The target is the bacterial addiction module toxin RelE: MSRWRIEFDDRAAKQFRRLGVVDQKRVRSFLDDRVLQSDDPRVLGKSLSGPMAGLWRYRVGDLRIVVRIEHDVLVVYVVAIDDRSRVYR

The starting binder is an antibody Fv: VH: EVQLVESGGGLVQPGGSLRLSCAASGFTFSDYSMHWVRQAPGKGLEWVAYISTDGSSTSYADSVKGRFTISADTSKNTAYLQMNSLRAEDTAVYYCARKFISYLFGYNAKTRGLLDYWGQGTLVTVSS VL: DIQMTQSPSSLSASVGDRVTITCRASQSILSSLAWYQQKPGKAPKLLIYSADDLQSGVPSRFSGSRSGTDFTLTISSLQPEDFATYYCQQYISFSVTFGQGTKVEIK

Here is the predicted structure of the unmutated complex.
Amino acid sequence: MSRWRIEFDDRAAKQFRRLGVVDQKRVRSFLDDRVLQSDDPRVLGKSLSGPMAGLWRYRVGDLRIVVRIEHDVLVVYVVAIDDRSRVYR
Amino acid sequence: EVQLVESGGGLVQPGGSLRLSCAASGFTFSDYSMHWVRQAPGKGLEWVAYISTDGSSTSYADSVKGRFTISADTSKNTAYLQMNSLRAEDTAVYYCARKFISYLFGYNAKTRGLLDYWGQGTLVTVSS
Amino acid sequence: DIQMTQSPSSLSASVGDRVTITCRASQSILSSLAWYQQKPGKAPKLLIYSADDLQSGVPSRFSGSRSGTDFTLTISSLQPEDFATYYCQQYISFSVTFGQGTKVEIK
Repeated sequence: MSRWRIEFDDRAAKQFRRLGVVDQKRVRSFLDDRVLQSDDPRVLGKSLSGPMAGLWRYRVGDLRIVVRIEHDVLVVYVVAIDDRSRVYR
Repeated sequence: EVQLVESGGGLVQPGGSLRLSCAASGFTFSDYSMHWVRQAPGKGLEWVAYISTDGSSTSYADSVKGRFTISADTSKNTAYLQMNSLRAEDTAVYYCARKFISYLFGYNAKTRGLLDYWGQGTLVTVSS
Repeated sequence: DIQMTQSPSSLSASVGDRVTITCRASQSILSSLAWYQQKPGKAPKLLIYSADDLQSGVPSRFSGSRSGTDFTLTISSLQPEDFATYYCQQYISFSVTFGQGTKVEIK
């Protein structure tokens, strides 16, 4: 029971659903095959700074996945998915 | 009609125990996670605990970890909060509230956060 | 911990006034913010989620907005039933937190 789980914010879930099928597959593959298989999901991403401090970002093609990584409950909480021009808005 | 009815509050001495119940009706219980939020007299709201309706996931505020246990009985559409080692600062109205669960690609995706319906609350007073 | 700072702590207003309440997050929460209304002796009631989405059954005089980490609840024309305490809540963290509350009183 020491493995990570993924949860989605409602906004991120909507963003995921509006992606095209290819992008949905890329995001699912990244989350299932990389993030969930990792001992430390931080190593797969970049810590954000300034107004985004406390959040992390993954890159999947032109998409950015913004997450909160919660070590005390072993949860990667997805809060945004979009292209790099919109995801931080 | 959606209803959440808390019960089990009362007067208890420091170090004592109480078990709160939250009986749910008027909605599909398995579509929601259950939460406890408390409000000390004249104070703001403080989240206390969360449980998924199948009991597989729980979480607690640091102020209650190790002392409180949340549970659920889906056959009775009821959530419970077992409160042990009670302290004066635990004196509050305890609300149960529900949060809609949305699943995304399989059963592992969950949403958190929104408490879209609250019960009327039950008062717990911890006093000698 | 993500702290939510509400302002003002209280305000007095008349029926028909435009009322603005603000809430500031100590770090980015994107749009993961809700507003609740609580009347004395009653449970809180969800008004707004995702910063600006109106909950079903909530009058359109209520609105929310976001600018960075600053969030605003606006009541465009205050009604007698709107005198209450209002709370913001962040839910980007598993450990959700509430603002301190803003009491809206009759003038």

Binder residues carry the prefix H: or L: for the heavy or light chain, and target residues carry none. Numbering runs sequentially along each chain, not by an antibody scheme. All structures and binding effects described here are computed, and none has been measured.

On one side of the site, H:Leu104 and H:Phe105 of CDR-H3 lie against target Phe8 and Phe16. H:Lys110 makes a backbone hydrogen bond with Phe8, and H:Arg112 forms salt bridges with Glu7 and Glu70 while resting on Tyr77. On the other side, L:Leu30 of CDR-L1 and L:Ile92 of CDR-L3 cover a hydrophobic patch made of Met52, Leu55 and Val79. Each step applies several swaps to the running best, initially the starting design, and is judged against it.

Step 1, L:Ser28→Asp/L:Ser32→Pro/L:Ile92→Pro, is predicted to impair binding severely. In the running best, L:Ser28 hydrogen-bonds to the Pro51 backbone, L:Ser32 hydrogen-bonds to Asp9, and L:Ile92 lies on Leu55 and Val79. The variant cannot be placed reliably, so its contacts are unknown. Proline restricts the backbone and may distort both light-chain loops. The swaps are dropped.

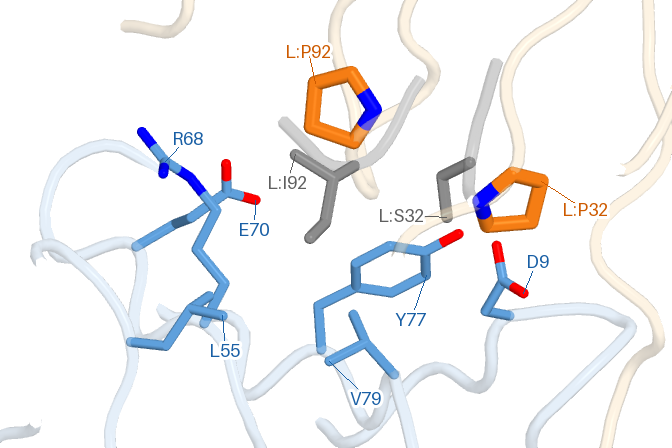
L:Ile92→Pro and L:Ser32→Pro laid onto the earlier pose, with old side chains gray, new ones orange, and target residues including Asp9, Leu55 and Val79 blue. Throughout, dashed lines are the polar contacts of just the one model drawn; the description keeps to bonds found in a majority of the models.

Step 2, H:Ser57→Thr/L:Phe94→Leu, leaves predicted binding essentially unchanged. In CDR-H2, H:Ser57 only grazes Arg5, whereas threonine hydrogen-bonds to it and reaches Val73. In CDR-L3, the leucine still touches Val73 and Glu70 but lacks the backbone hydrogen bond to Glu70. Gain and loss may cancel, and the starting design stays.

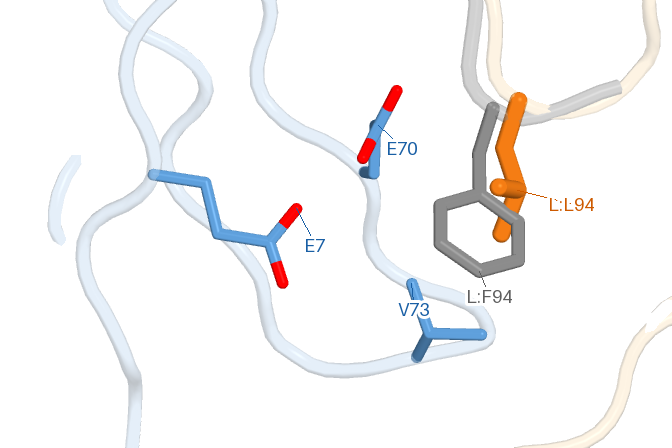
L:Phe94→Leu beside target Glu7, Glu70 and Val73.

In step 3, H:Lys110→Asp/H:Arg112→Ser is computed to be unfavorable. No dependable pose emerges, but serine cannot reproduce the arginine's salt bridges to Glu7 and Glu70. Both swaps also make CDR-H3 less positive beside an acidic surface, a plausible cost. Neither is kept.

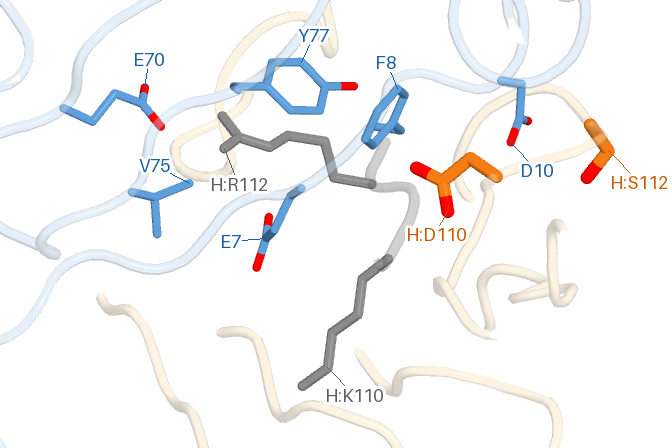
H:Lys110→Asp/H:Arg112→Ser laid onto the earlier pose, near target Glu7, Phe8, Asp10 and Glu70.

Step 4, H:Ser57→Val/L:Ser31→Tyr, is predicted to improve binding. H:Val57 rests on Val73, where serine had only brushed Arg5. L:Tyr31 meets Arg11 as the serine did, but a ring offers more surface to arginine's long side chain. Either change could outweigh the lost contact between L:Ser93 and Arg68. Both enter the running best.

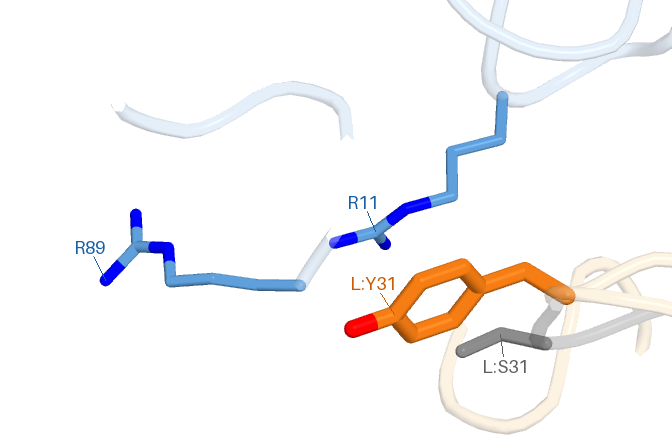
L:Ser31→Tyr with target Arg11 and Arg89.

Step 5 tries H:Phe105→Leu/H:Lys110→Asp/L:Ile92→Leu, which is computed to be unfavorable. H:Leu105 keeps Phe16 but gives up Arg28, and H:Asp110 retains the backbone bond to Phe8. L:Ile92 now sits on Arg68, Tyr77 and Val79, and leucine adds Leu55 to these. With further contacts gained elsewhere, the structure does not readily explain the loss, though an aspartate near target acids is a suspect. The set is discarded.

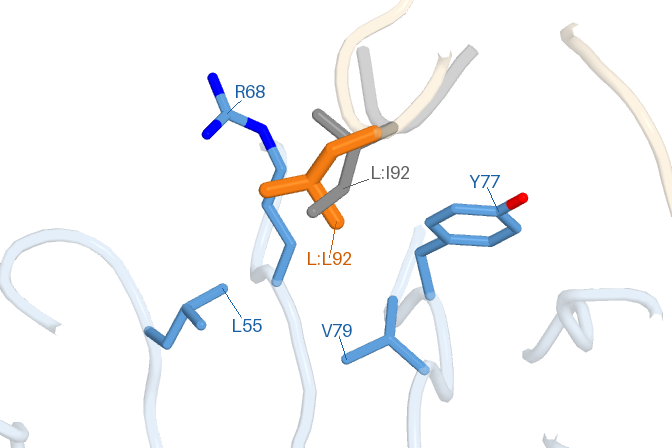
L:Ile92→Leu among target Leu55, Arg68, Tyr77 and Val79.

For step 6, H:Val57→Met/H:Arg112→Val/L:Ile92→Asp, the prediction is greatly impaired binding. The original residues supply the Val73 contact, the salt bridges to Glu7 and Glu70, and cover for Tyr77 and Val79. The variant has no trustworthy pose. Removing the arginine's charge and bringing a carboxylate to a largely nonpolar patch could both be costly. The running best stands.

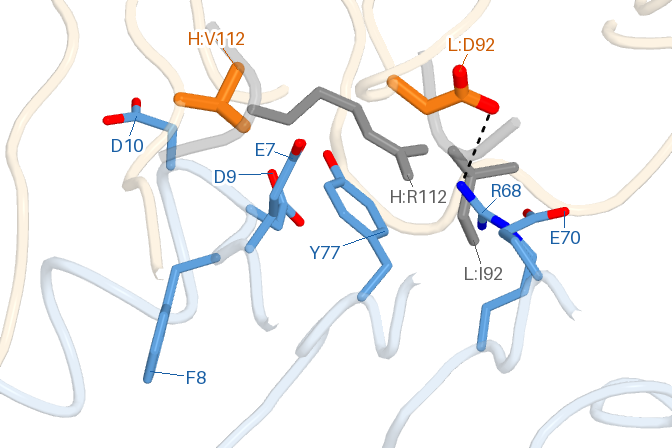
H:Arg112→Val and L:Ile92→Asp with target residues including Glu7, Arg68, Glu70 and Tyr77.

Step 7, H:Lys110→Leu/H:Arg112→Leu/L:Ser32→Asp, is computed to be strongly unfavorable and is set aside. Again the binding geometry is uncertain. Leucine cannot pair with the glutamates that H:Arg112 engages, and an aspartate at L:32 would probably repel Asp9, the serine's hydrogen-bond partner.

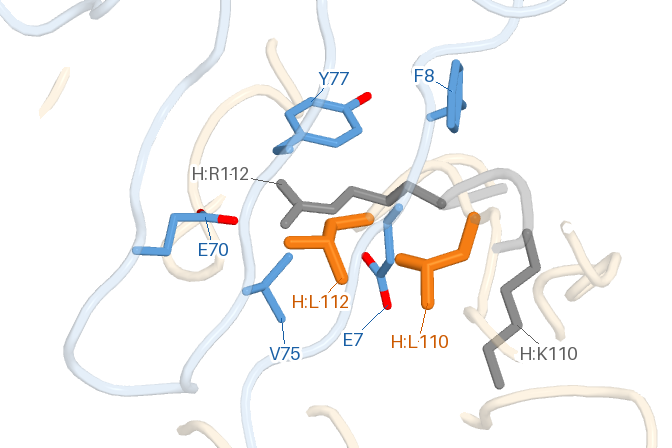
H:Lys110→Leu and H:Arg112→Leu laid onto the earlier pose, near target Glu7, Phe8, Glu70 and Tyr77.

In step 8, H:Leu104→Phe/H:Leu114→Pro is predicted to impair binding. Phenylalanine keeps the leucine's contacts with Phe8, Ala13 and Phe16 and adds Arg17, while H:114 stays at the fringe of Asp10. H:Arg112 even gains a backbone bond to Asp10. These contacts do not account for the result; strain in CDR-H3 is one possibility. Both leucines remain.

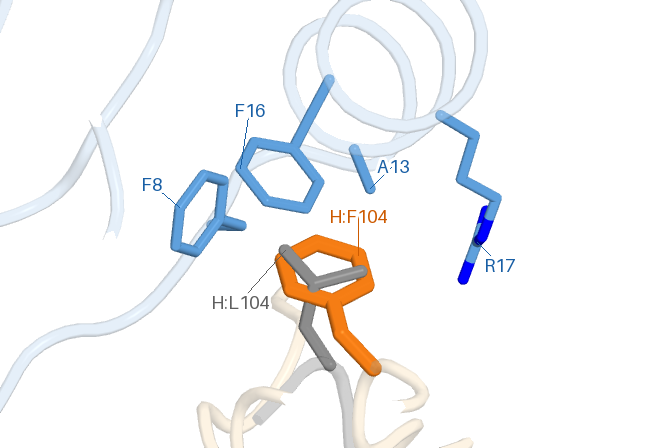
H:Leu104→Phe against target Phe8, Ala13, Phe16 and Arg17.

Step 9, H:Phe105→Gln/L:Asp52→Trp, is computed to be highly unfavorable. The phenylalanine lies on Phe16 and Arg28, whereas glutamine scarcely reaches Phe16. In CDR-L2, L:Asp52 forms a salt bridge with Arg11, and tryptophan finds no lasting contact in its place. Either loss may be responsible, and neither swap is retained.

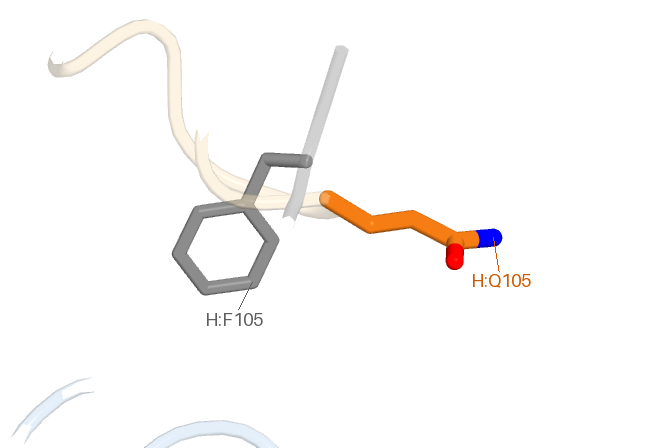
H:Phe105→Gln with the old binder laid onto the new pose and no target residue near enough to be drawn.

Step 10 brings L:Gln27→Gly/L:Asp53→Asn/L:Phe94→Leu, predicted to impair binding. Glycine loses a marginal contact with Arg68, neutral asparagine gives up the salt bridge from L:Asp53 to Lys14, and L:Leu94 keeps Val73 without the backbone bond to Glu70. Since the leucine was tolerated in step 2, albeit in other company, the salt bridge is a reasonable suspect. The running best is unchanged.

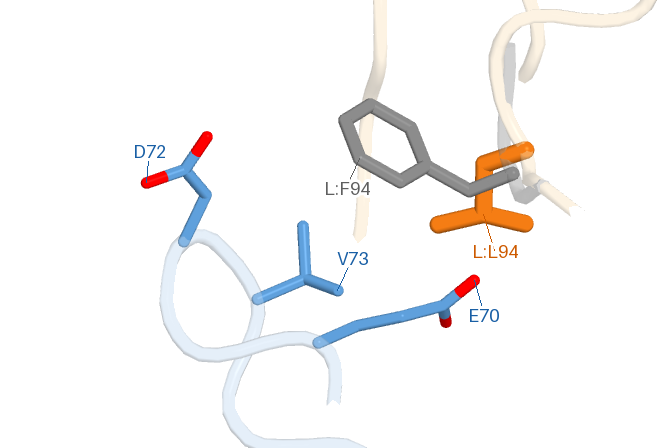
L:Phe94→Leu near target Glu70, Asp72 and Val73.

In step 11, H:Asn108→Phe/H:Arg112→Thr/L:Ser93→His is predicted to impair binding sharply. Formerly peripheral positions become engaged: H:Phe108 settles against Ile6, Leu31, Asp32 and Leu36, and L:His93 touches Arg68 and hydrogen-bonds to Glu70. H:Thr112, however, only skims the target. The added contacts apparently do not make up for the arginine's salt bridges, and the variant is dropped.

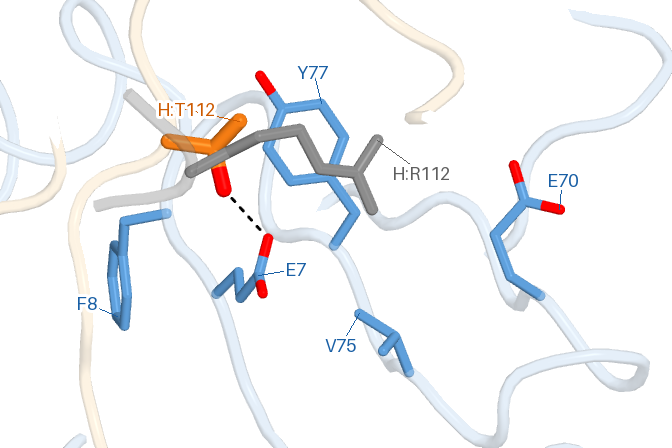
H:Arg112→Thr with target Glu7, Phe8, Glu70, Val75 and Tyr77.

Step 12, H:Val57→Ser/H:Leu104→Phe/H:Arg112→Thr, is computed to be unfavorable. The new residues at H:57 and H:104 keep their predecessors' partners, but threonine abandons Glu7, Glu70 and Tyr77 for a faint touch on Asp10. The light chain gains backbone-directed bonds to Pro51 and Ala53, while L:Ile92 leaves Tyr77. The missing arginine is again the likeliest cause. Nothing carries forward.

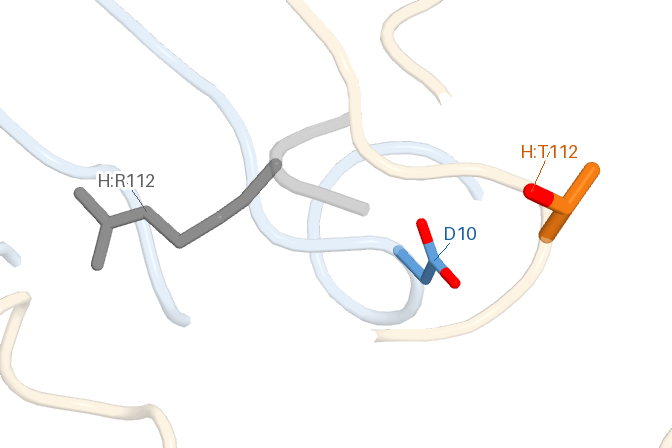
H:Arg112→Thr near target Asp10, with the old binder laid onto the new pose.

With L:Gln27→Glu/L:Leu30→Asp, step 13 is predicted to impair binding greatly. In the running best, L:Gln27 hardly meets Arg68, but L:Leu30 nestles among Met52, Leu55 and Val79. The variant yields no reliable pose. Burying a charge in that patch would mean stripping away its water, which may explain the result. The pair is rejected.

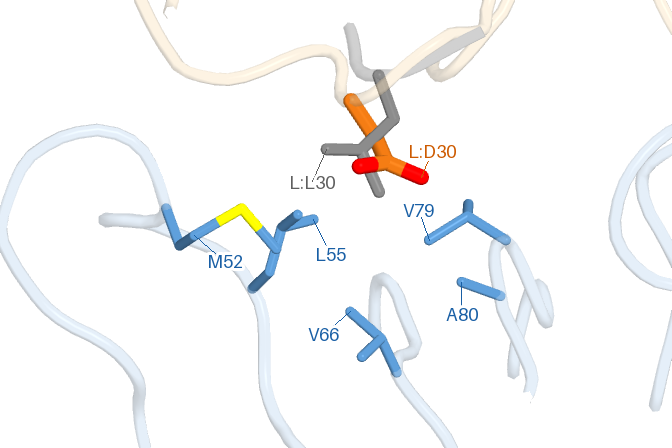
L:Leu30→Asp with target Met52, Leu55, Val66, Val79 and Ala80.

Step 14, H:Leu114→His/L:Leu30→Phe/L:Tyr31→Phe, is computed to be favorable. Histidine lies against Asp10 and hydrogen-bonds to it, where leucine had only grazed it. Nearby, H:Lys99 gains a salt bridge to Asp10, and H:Lys110 also closes on it. L:Phe30 keeps Met52, Leu55 and Val79 and extends to Ala80, while L:Phe31 stays on Arg11. Better polar pairing and fuller hydrophobic cover may both contribute. This variant becomes the running best.

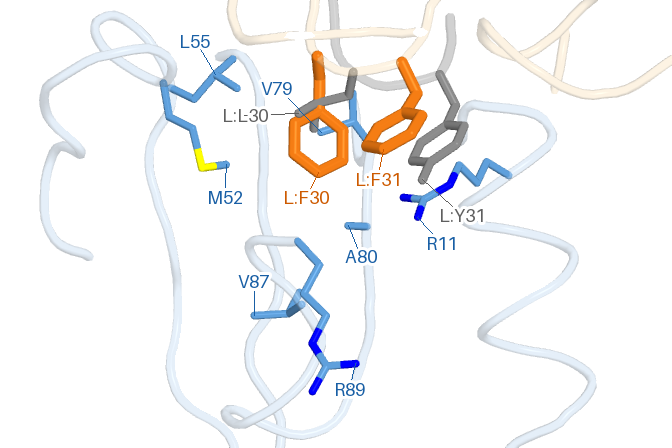
L:Leu30→Phe and L:Tyr31→Phe with target residues including Arg11, Met52, Leu55, Val79 and Ala80.

In step 15, H:Leu104→Glu/H:His114→Val is predicted to impair binding. Glutamate forms a salt bridge with Arg17 but surrenders the leucine's packing on Phe8, Ala13 and Phe16. Valine loses hold of Asp10, and the links from H:Lys99 to Asp10 and H:Tyr107 to Asp32 disappear too. The new charge pair and some new contacts along the loop seem poor compensation, and the swaps are not kept.

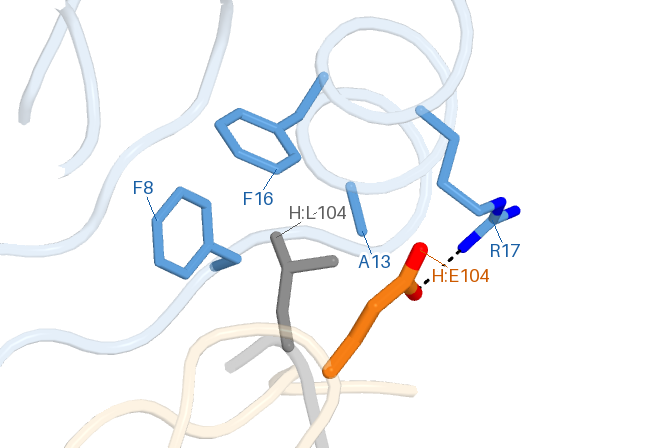
H:Leu104→Glu beside target Phe8, Ala13, Phe16 and Arg17.

Step 16 makes the swaps H:Phe105→Leu/L:Phe31→Tyr and is predicted to improve binding. The contacts do not show why: leucine leaves Phe16 and only brushes Arg28, and tyrosine rests on Arg11 just as phenylalanine did. The same leucine belonged to the unfavorable set in step 5, a reminder that a group's outcome cannot be assigned to each member. Both swaps join the running best.

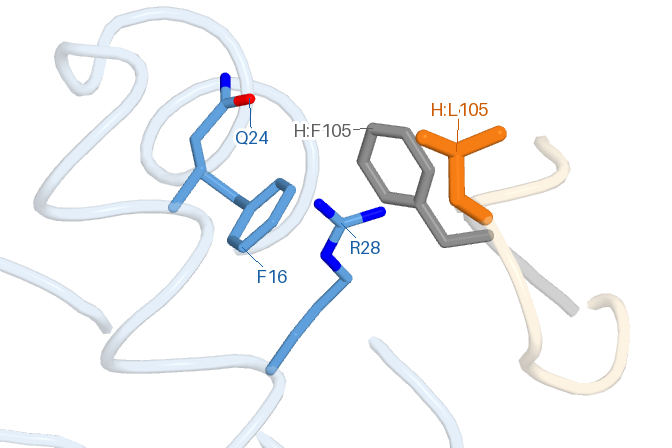
H:Phe105→Leu with target Phe16, Gln24 and Arg28.

Step 17, H:Leu104→Asn/H:Tyr107→Trp/L:Phe30→Ile, is computed to be unfavorable. Asparagine trades packing on Phe8 and Phe16 for a hydrogen bond to Arg17. Tryptophan keeps Phe8, Leu31 and the bond to Asp32, exchanging Ile6 for Phe16 and Arg28, and L:Ile30 touches Leu55 instead of Ala80. The binder shifts, breaking links from H:Lys99 and H:Lys110 to Asp10 and from H:Ser102 to Arg17, so the cost may be widely spread. The running best holds.

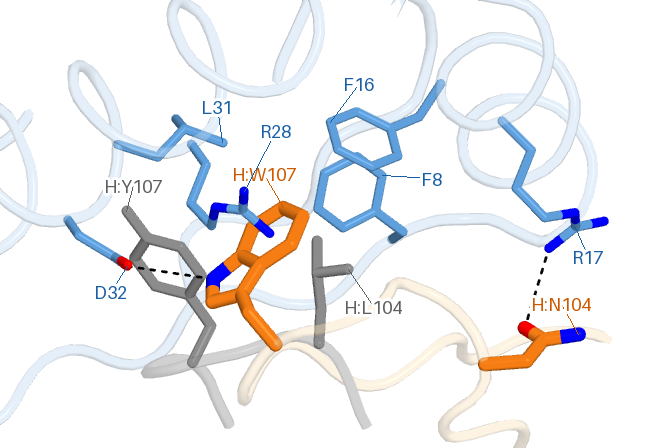
H:Tyr107→Trp and H:Leu104→Asn near target Phe8, Phe16, Arg17 and Asp32, with the old binder laid onto the new pose.

In step 18, H:Arg112→Asp/L:Ile92→Val is predicted to impair binding severely. Aspartate makes no stable contact, presumably because Glu7 and Glu70 repel it where they attracted arginine. The shorter valine keeps Arg68 but no longer reaches Tyr77 or Val79. Both swaps are discarded.

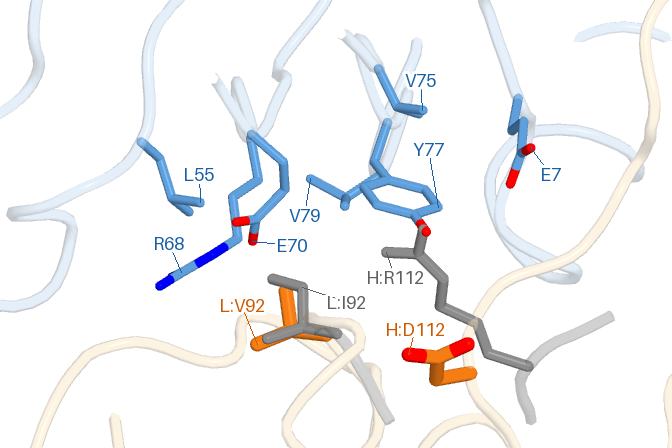
L:Ile92→Val and H:Arg112→Asp with target residues including Glu7, Arg68, Glu70, Tyr77 and Val79.

The best design overall is the one from step 16: VH: EVQLVESGGGLVQPGGSLRLSCAASGFTFSDYSMHWVRQAPGKGLEWVAYISTDGSVTSYADSVKGRFTISADTSKNTAYLQMNSLRAEDTAVYYCARKFISYLLGYNAKTRGHLDYWGQGTLVTVSS VL: DIQMTQSPSSLSASVGDRVTITCRASQSIFYSLAWYQQKPGKAPKLLIYSADDLQSGVPSRFSGSRSGTDFTLTISSLQPEDFATYYCQQYISFSVTFGQGTKVEIK

It differs from the start by H:Ser57→Val/H:Phe105→Leu/H:Leu114→His/L:Leu30→Phe/L:Ser31→Tyr. Its predicted binding is far better, and its interface is modelled with confidence.

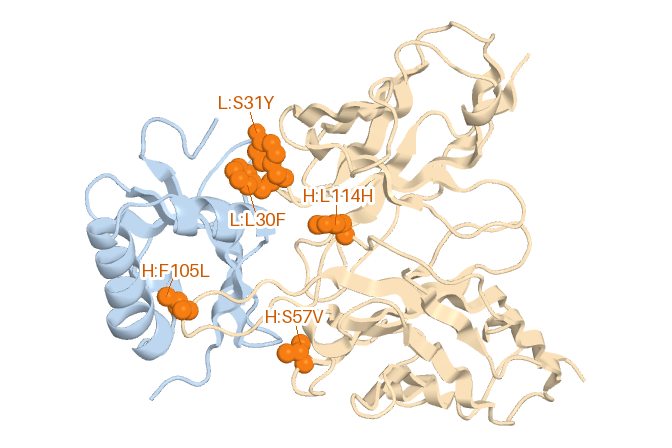
The whole final complex, with the target pale blue, the binder pale orange, and side chains that differ from the start as orange spheres.

Because swaps always come in groups, what RelE wants at any single position is an inference. The predictions most consistently favor arginine at H:112, spanning Glu7 and Glu70 over Tyr77; every variant without it fares worse. They also favor positive or hydrogen-bonding partners for Asp10, supplied by H:Lys99, H:Lys110 and histidine at H:114. Serine at L:32 suits Asp9, and aspartates at L:52 and L:53 appear worth keeping for Arg11 and Lys14.

On the nonpolar surfaces, the predictions favor leucine at H:104 against Phe8 and Phe16, tyrosine at H:107 across Ile6, Phe8 and Leu31 with a bond to Asp32, phenylalanine at L:30 on Met52, Val79 and Ala80, and isoleucine at L:92 on Tyr77 and Val79. An aromatic ring at L:31 suits Arg11, whereas H:105 need not be aromatic. The predictions argue against acids facing the target's acidic stretch, charged or polar side chains on its hydrophobic patches, new prolines in the contact loops, and extra packing bought at the price of the H:Arg112 salt bridges.